# Mutating a nanobody against a TetR family regulator

The target is a TetR family transcriptional regulator from Pseudomonadota.

Target sequence: MKNRDIKRQAILDTAYRLFTTHGFDKTTISEITRQVGGSKATIYSHFGSKEELFVECMMAAAEDYITSNVALLDSSGSDPGTALREFGAGFLSFASSPDSVATQRLLVAEAARSGIGRLFFTKITNLLGFVAAFLSKLMAAGVLRTDDAQLAAAQLRALLEAEVVESLLLHVRENSPDEKEILRAVGRAVAVFMRAYAPTAR

Starting nanobody, numbered sequentially along the chain: QVKLEESGGGLVQAGGSLRLSCAASGRTSSIFEMGWFRQTPGKERELVAAIIMEVGVTHYADSVKGRFTISRDNAKSTVYLQMNSLKPEDTAVYYCAAKEVMSRLYYWGPGTQVTVSS

The predicted pose of the binder on its target:
């Protein structure tokens, strides 16, 4: 790992802890610099603003997880339904974890601030793009009906989240789902998705 | 803080089998994923196998698919690597690794040597 990459990761990890502990307003670039070392200029060489740093550190784990997990879809060799259920199980396990839910609450809470919503939405759109690329391959293969793959990815995410994530975000439930609940919810979501995108016989 | 300890390494002839174990201690409830990396001298660590602890979803490097199996015991915060049909090119130091859900950094074990003689 290059020294620049090690420094970038240290900044992200420190910023993540400070933002989640103190919130956006009470976290300063000066405090991040103090803990990581270096100067404000060093921080700004990696991240253009406090707002960019906030979105980058809050989304970093999700980006790593999704890009790795989508790569597994491409290489799994499993039938498409099994591949999507395995992807969905990992995704929902990640998305329903207490720290992921708390992180998403922070991003939504600050979304109206100075470009944070746009940066966050761009990150979401890019992550959906990786899933869309996989779905597009299934459409080209005739496994799924041909349609807008980006929209299909967004619909798959919505289905995966439908049973648990909103209630966690809103503090209606506090306990993360266990394995049994995750696998059942994912199974229902993928079944709905596969029926909706089933190839149309002519 | 999470600490990892590997066991089960050793010397084995080509075609043989070994089973590695890795126990996690400390803040084990925060672990999202565990796995195994391996490293030969002068090369970077490469992923061998990983498992999502909550749901048991696994993935493998292409070079070990069909020969290696990762499994977990959540009650013991432990993962296992069953290595079958071992080849001399599997010779490496094997490192247990663990990752928390919102971390991009791994916790690492001290490593265990696996040597496959021809």
């Amino acid at each position: 790992m290059k020294n620049r990459d090690i420094k970038r990761q240290a900044i992200l990890d420190t910023a993540y802890r400070l933002f989640t502990t103190h919130g956006f307003d009470k976290t300063t670039i000066s405090e991040i610099t103090r803990q990581v070392g270096g100067s404000k200029a060093t921080i700004y060489s990696h991240f253009g603003s406090k707002e960019e740093l906030f979105v980058e550190c809050m989304m970093a784990a999700a980006e790593d997880y999704i890009t790795s997990n989508v790569a597994l879809l491409d290489s799994s060799g499993s039938d498409p339904g099994t591949a999507l259920r395995e992807f969905g199980a990992g995704f929902l396990s990640f998305a329903s974890s207490p720290d992921s839910v708390a992180t998403q609450r922070l991003l939504v809470a600050e979304a109206a601030r100075s470009g944070i919503g746009r940066l966050f939405f761009t990150k979401i759109t890019n992550l959906l793009g990786f899933v869309a690329a996989f779905l597009s391959k299934l459409m080209a293969a005739g496994v799924l009906r041909t349609d807008d793959a980006q929209l299909a990815a967004a619909q798959l995410r919505a289905l995966l989240e439908a049973e648990v994530v909103e209630s966690l975000l809103l503090h209606v439930r506090e306990n993360s789902p266990d394995e049994k609940e995750i696998l059942r919810a994912v199974g229902r979501a993928v079944a709905v998705f596969m029926r909706a995108y089933a190839p149309t016989a002519r | 803080q999470v600490k990892l300890e590997e066991s089960g390494g050793g010397l084995v002839q080509a075609g043989g089998s070994l089973r590695l174990s890795c126990a996690a201690s400390g803040r084990t409830s925060s672990i999202f994923e565990m796995g195994w990396f391996r490293q030969t001298p002068g090369k970077e660590r490469e992923l061998v196998a990983a498992i999502i602890m909550e749901v048991g979803v696994t993935h493998y490097a292409d070079s070990v698919k069909g020969r290696f199996t990762i499994s977990r015991d959540n009650a013991k915060s432990t993962v296992y690597l069953q290595m079958n049909s071992l080849k001399p090119e599997d010779t490496a130091v094997y490192y247990c690794a663990a990752k928390e859900v919102m971390s991009r950094l791994y916790y690492w074990g001290p490593g265990t040597q696996v040597t496959v003689s021809s």

All structures and outcomes described here are computed predictions, and none has been measured in an experiment.

## Trial 1: H59F+V101A

The binder's H59, in CDR2, rests against target L72, while its V101, in CDR3, touches target F94, S97 and D99. What does H59F+V101A do?

The pair is predicted to strengthen binding, and this variant becomes the parent, the design on which further mutations are made. F59 keeps target L72 and adds Y65, S68 and N69. A101 still touches target F94, and the backbones of binder A101 and M102 now hydrogen bond to target D99. Binder R104 also reaches target A61.

There are apparent costs: binder E100 comes near the like charge of target D99, binder K65 loses its hydrogen bond to target S75, and binder L105 leaves target Q9. Phenylalanine may cover the target helix better, and alanine may let CDR3 settle closer, but neither can be credited alone.

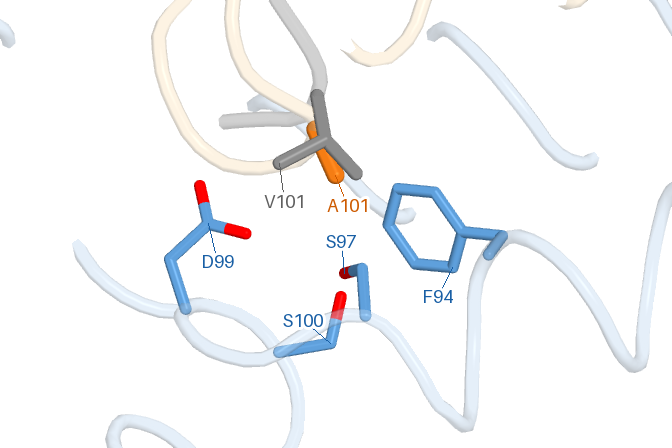
V101A is shown with target F94, S97, D99 and S100, with the old side chain gray, the new one orange and the target's residues blue. Dashes in these pictures mark polar contacts in a single prediction; only those that persist from model to model count as bonds in the text.

## Trial 2: I52K+R104I

In CDR2, I52 lies against target Y65. In CDR3, R104 hydrogen bonds to target Q9, touches A60 and A61, and forms a salt bridge with D64. How does I52K+R104I fare?

It underperforms in silico by a wide margin, and the binder can no longer be placed reliably. Lysine puts a charge at a nonpolar contact, while isoleucine cannot make arginine's polar bonds. Either or both could be responsible.

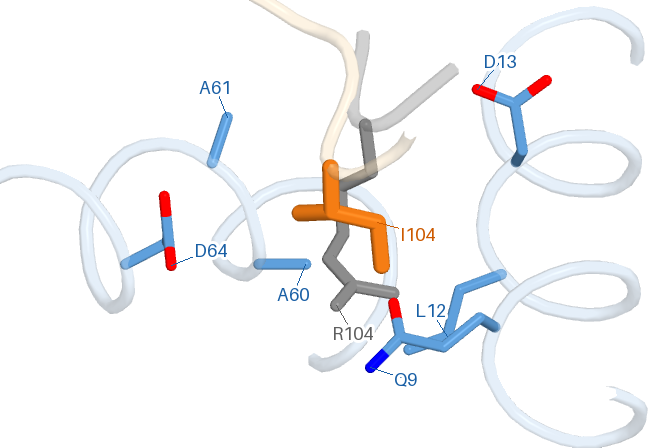
R104I is shown with target Q9, L12, D13, A60, A61 and D64.

## Trial 3: F32L

The ring of F32, in CDR1, sits among target Y65, S93 and F94. What happens with F32L?

The variant is predicted to bind far worse than the parent, with no dependable binding arrangement. Leucine is hydrophobic too, so the loss suggests that the ring's size and flat shape matter beside the target's aromatic residues.

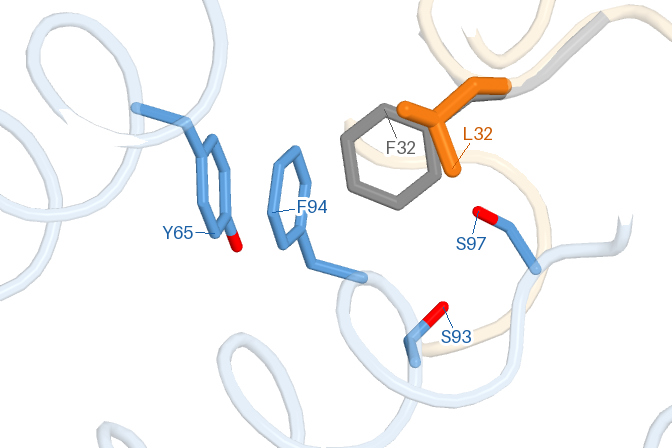
F32L is laid onto the parent's pose beside target Y65, S93, F94 and S97.

## Trial 4: A101G

A101 in CDR3 contacts target F94 and hydrogen bonds through its backbone to target D99. What comes of removing its methyl group with A101G?

The mutation is computed to be highly unfavorable and leaves the complex uncertain. Glycine probably gives up the contact with target F94 and makes the loop more flexible.

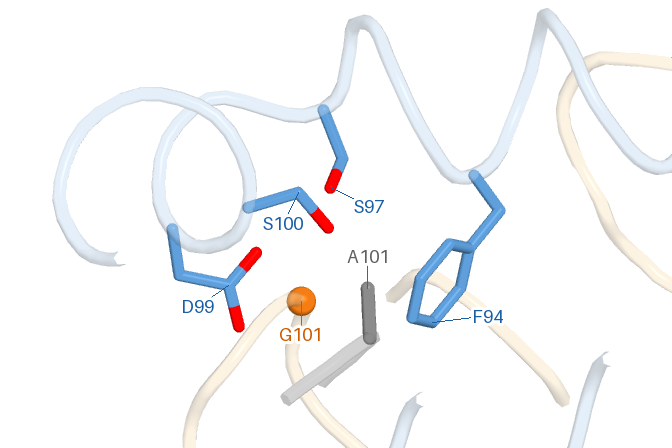
A101G is overlaid on the parent's pose with target F94, S97, D99 and S100.

## Trial 5: I52L

I52 in CDR2 meets target Y65. How does I52L, which moves the side chain's branch point, compare?

It is predicted to weaken binding, so isoleucine stays. L52 still touches target Y65, but binder F59 loses that same tyrosine, and binder R104 loses target A61. Isoleucine's shape may help its neighbors fit.

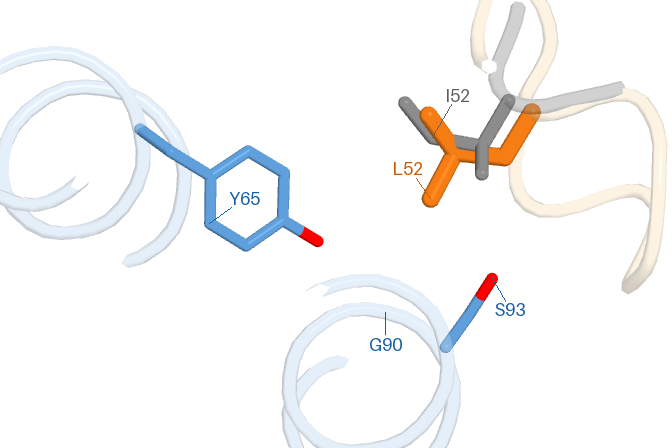
I52L is shown with target Y65, G90 and S93.

## Trial 6: F32I+S103T

F32 in CDR1 contacts target Y65, S93 and F94, whereas S103 in CDR3 only grazes target A61 and D99. What is the effect of F32I+S103T?

Binding is predicted to weaken greatly, and no trustworthy interface emerges. Losing the ring is a plausible cause given F32L, though a contribution from S103T cannot be excluded.

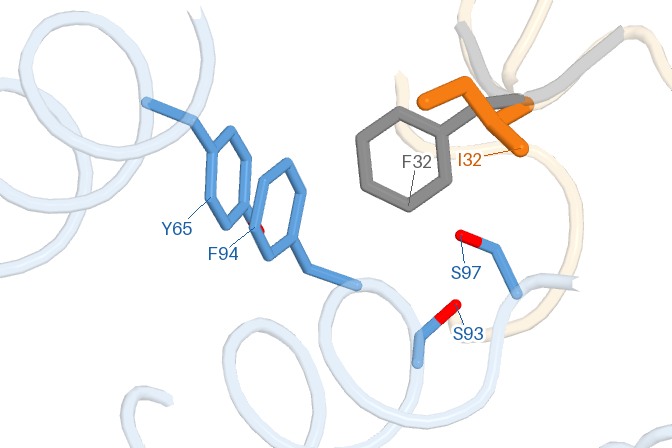
F32I is laid onto the parent's pose near target Y65, S93, F94 and S97.

## Trial 7: F59N

F59 in CDR2 spans target Y65, S68, N69 and L72. What does F59N bring?

This variant is predicted to bind much worse, and its position on the target is unresolved. A small, polar asparagine probably cannot cover the helical surface as the ring does.

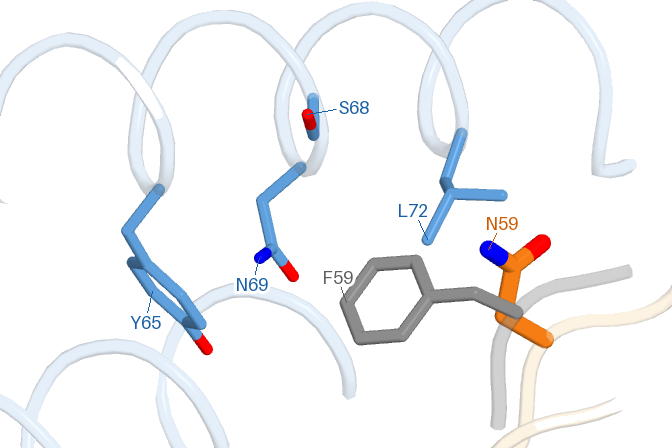
F59N is shown with target Y65, S68, N69 and L72.

## Trial 8: T58W

T58 in CDR2 has only marginal contact with target L72. How does the much larger side chain of T58W do?

It underperforms badly in silico, yielding no reliable complex. Threonine's sparse contacts do not explain this, although tryptophan's bulk might disturb CDR2.

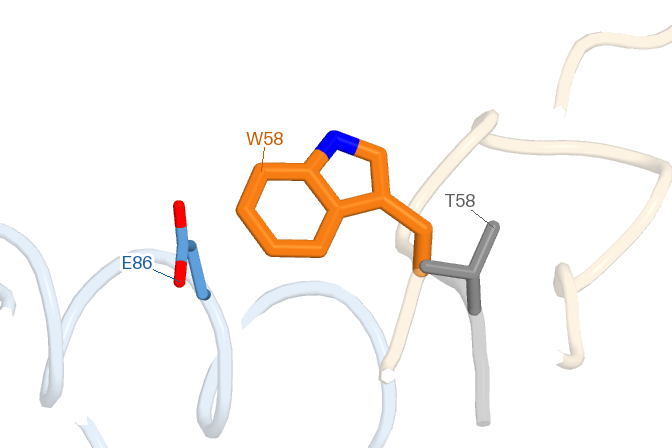
T58W is shown with target E86.

## Trial 9: F32H

F32H puts a smaller, polar ring where the CDR1 phenylalanine meets target Y65, S93 and F94. What is the result?

The change is computed to be strongly unfavorable, with the binder's placement in doubt. A ring alone seems insufficient, perhaps because this patch calls for a larger nonpolar face.

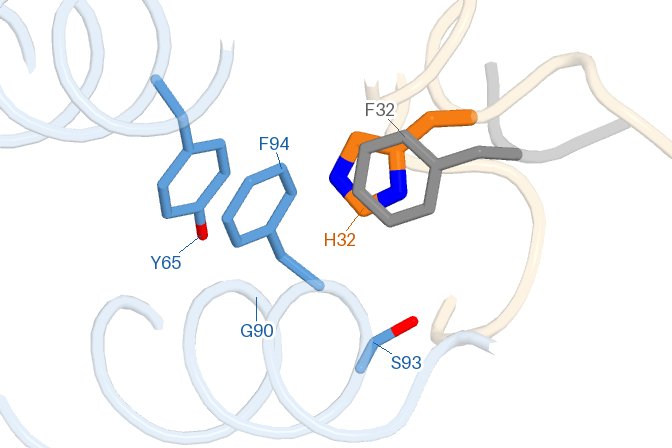
F32H is shown with target Y65, G90, S93 and F94.

## Trial 10: F32Y

What about F32Y, which adds a hydroxyl to the CDR1 ring that contacts target Y65, S93 and F94?

It is predicted to bind far worse, and its contacts cannot be assigned with confidence. The hydroxyl may lack room or a hydrogen bond partner. Together with leucine and histidine, this suggests a site selective for both shape and nonpolar character.

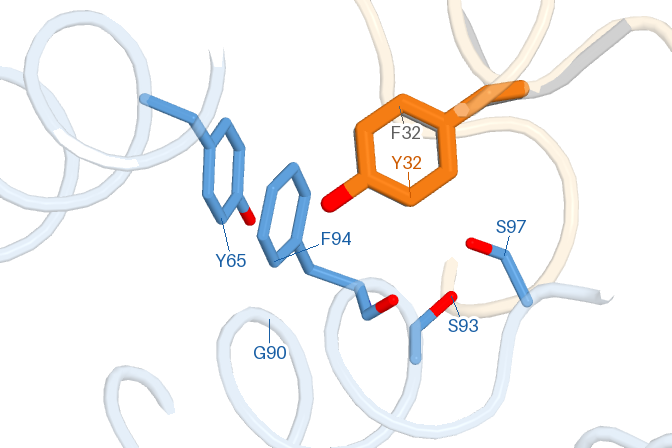
F32Y is overlaid on the parent's pose with target Y65, G90, S93, F94 and S97.

## Trial 11: V55W

V55 in CDR2 touches target A89, S93 and I182. How does the design respond to V55W?

The mutation is predicted to weaken binding sharply, leaving no convincing bound structure. Tryptophan is probably too large for the space valine occupies against these helices.

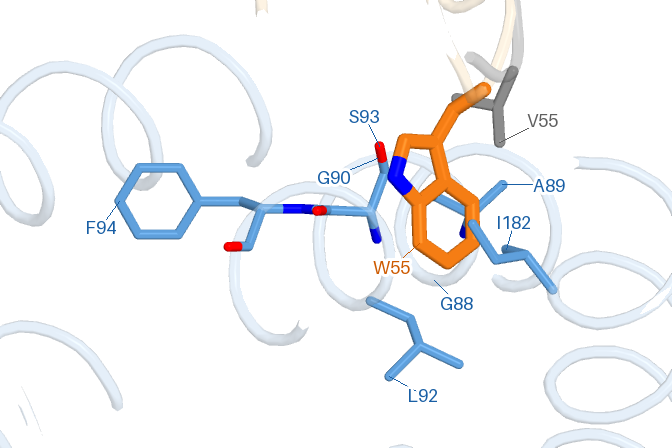
V55W is laid onto the parent's pose among target G88, A89, G90, L92, S93, F94 and I182.

## Trial 12: E54K

E54 in CDR2 lies against target D178 and hydrogen bonds to the backbone of target E179. What follows from reversing its charge with E54K?

The variant outperforms the parent in silico and takes its place. K54 hydrogen bonds to the backbone of target P177 and contacts D178 and I182. A positive charge likely suits this acidic stretch better than glutamate's negative one, although no salt bridge from K54 is modelled.

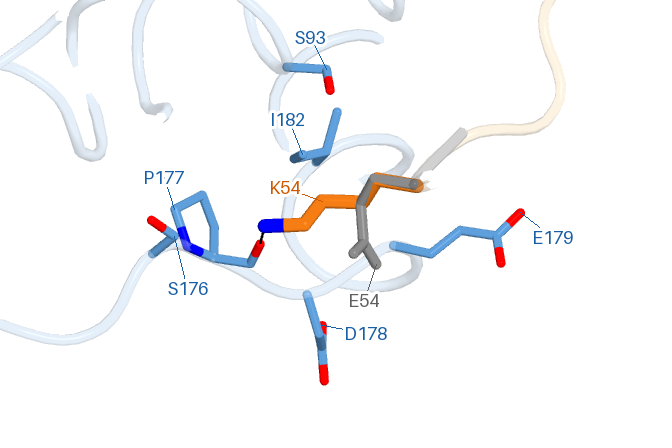
E54K is shown with target S93, S176, P177, D178, E179 and I182.

## Trial 13: L105P

L105 in CDR3 leans on target D13. How does L105P turn out?

It is computed to be unfavorable and is not kept. P105 still contacts target D13, but binder A101 loses its backbone hydrogen bond to target D99. Proline's constrained backbone may shift the rest of the loop.

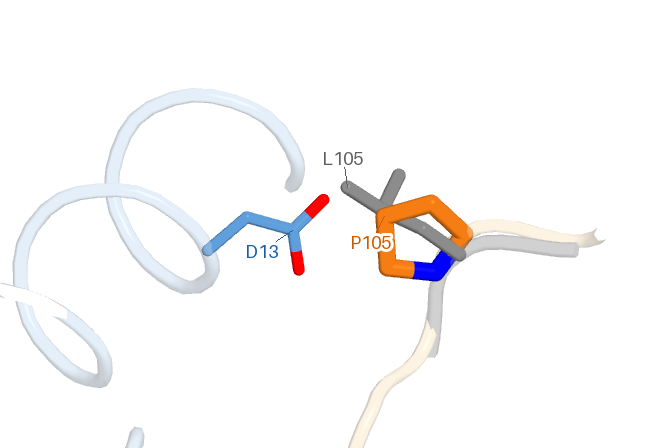
L105P is shown with target D13.

## Trial 14: L105T

L105T replaces the same CDR3 leucine, in contact with target D13, with a smaller polar residue. How does it compare with the parent?

It is predicted to bind better and becomes the new parent. T105 only brushes target D13, so added contacts do not explain the gain. Threonine may be more comfortable than leucine beside a charged aspartate, without constraining the backbone as proline does.

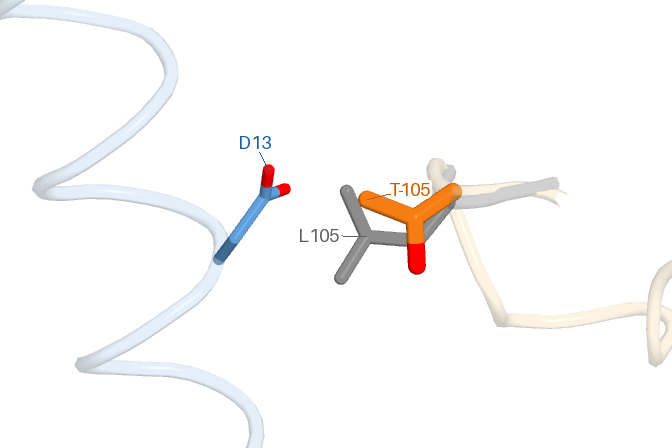
L105T is shown with target D13.

## Trial 15: S103N

S103 in CDR3 makes faint contact with target A61 and D99. What does S103N do?

The variant is predicted to bind about as well as the parent, which is retained. N103 just grazes target D99, so neither side chain appears to contribute much directly.

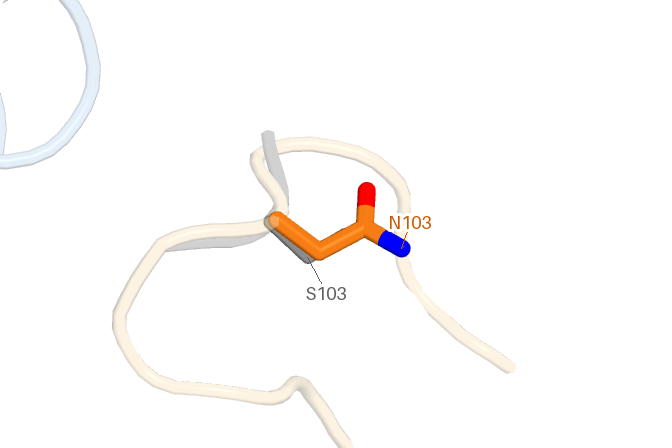
S103N is shown with no target residue close enough to be drawn.

## The resulting design

The best design overall carries E54K+H59F+V101A+L105T and is predicted to bind far better than the starting nanobody, with a confidently modelled interface.

Final sequence: QVKLEESGGGLVQAGGSLRLSCAASGRTSSIFEMGWFRQTPGKERELVAAIIMKVGVTFYADSVKGRFTISRDNAKSTVYLQMNSLKPEDTAVYYCAAKEAMSRTYYWGPGTQVTVSS

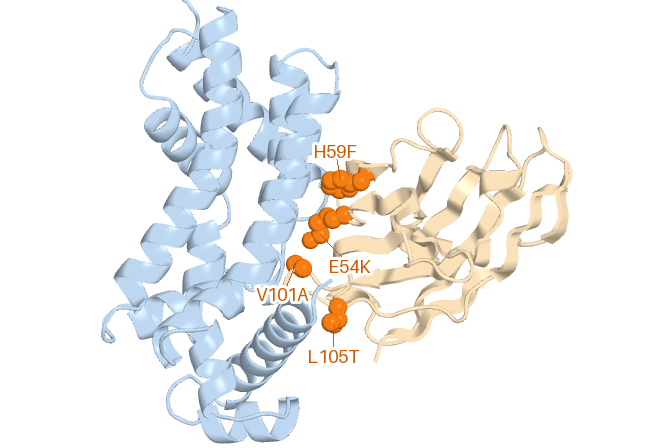
The whole final complex is shown with the target pale blue, the binder pale orange and the side chains that differ from the start as orange spheres.

## What does this target want from a binder?

The predictions favor closely fitted nonpolar side chains on the helical surface around target Y65, L72, S93 and F94. On the binder, that means phenylalanine at 32 and 59, isoleucine at 52 and a compact valine at 55. Near the target's acidic D178 and E179, they favor positive charge, supplied by binder K54 and by framework R72, which forms a salt bridge but is never varied.

In CDR3, the favored design has alanine at 101, with backbone hydrogen bonds from 101 and 102 to target D99, and a small polar threonine at 105. Binder M102 reaches a patch including target Y16, A61 and F94, and binder R104 bonds to target Q9 and D64. The case for these two rests mainly on modelled contacts, since neither is mutated alone.

The predictions argue against leucine, histidine or tyrosine at binder position 32, leucine at 52, tryptophan at 55 or 58, asparagine at 59, glycine at 101 and proline at 105.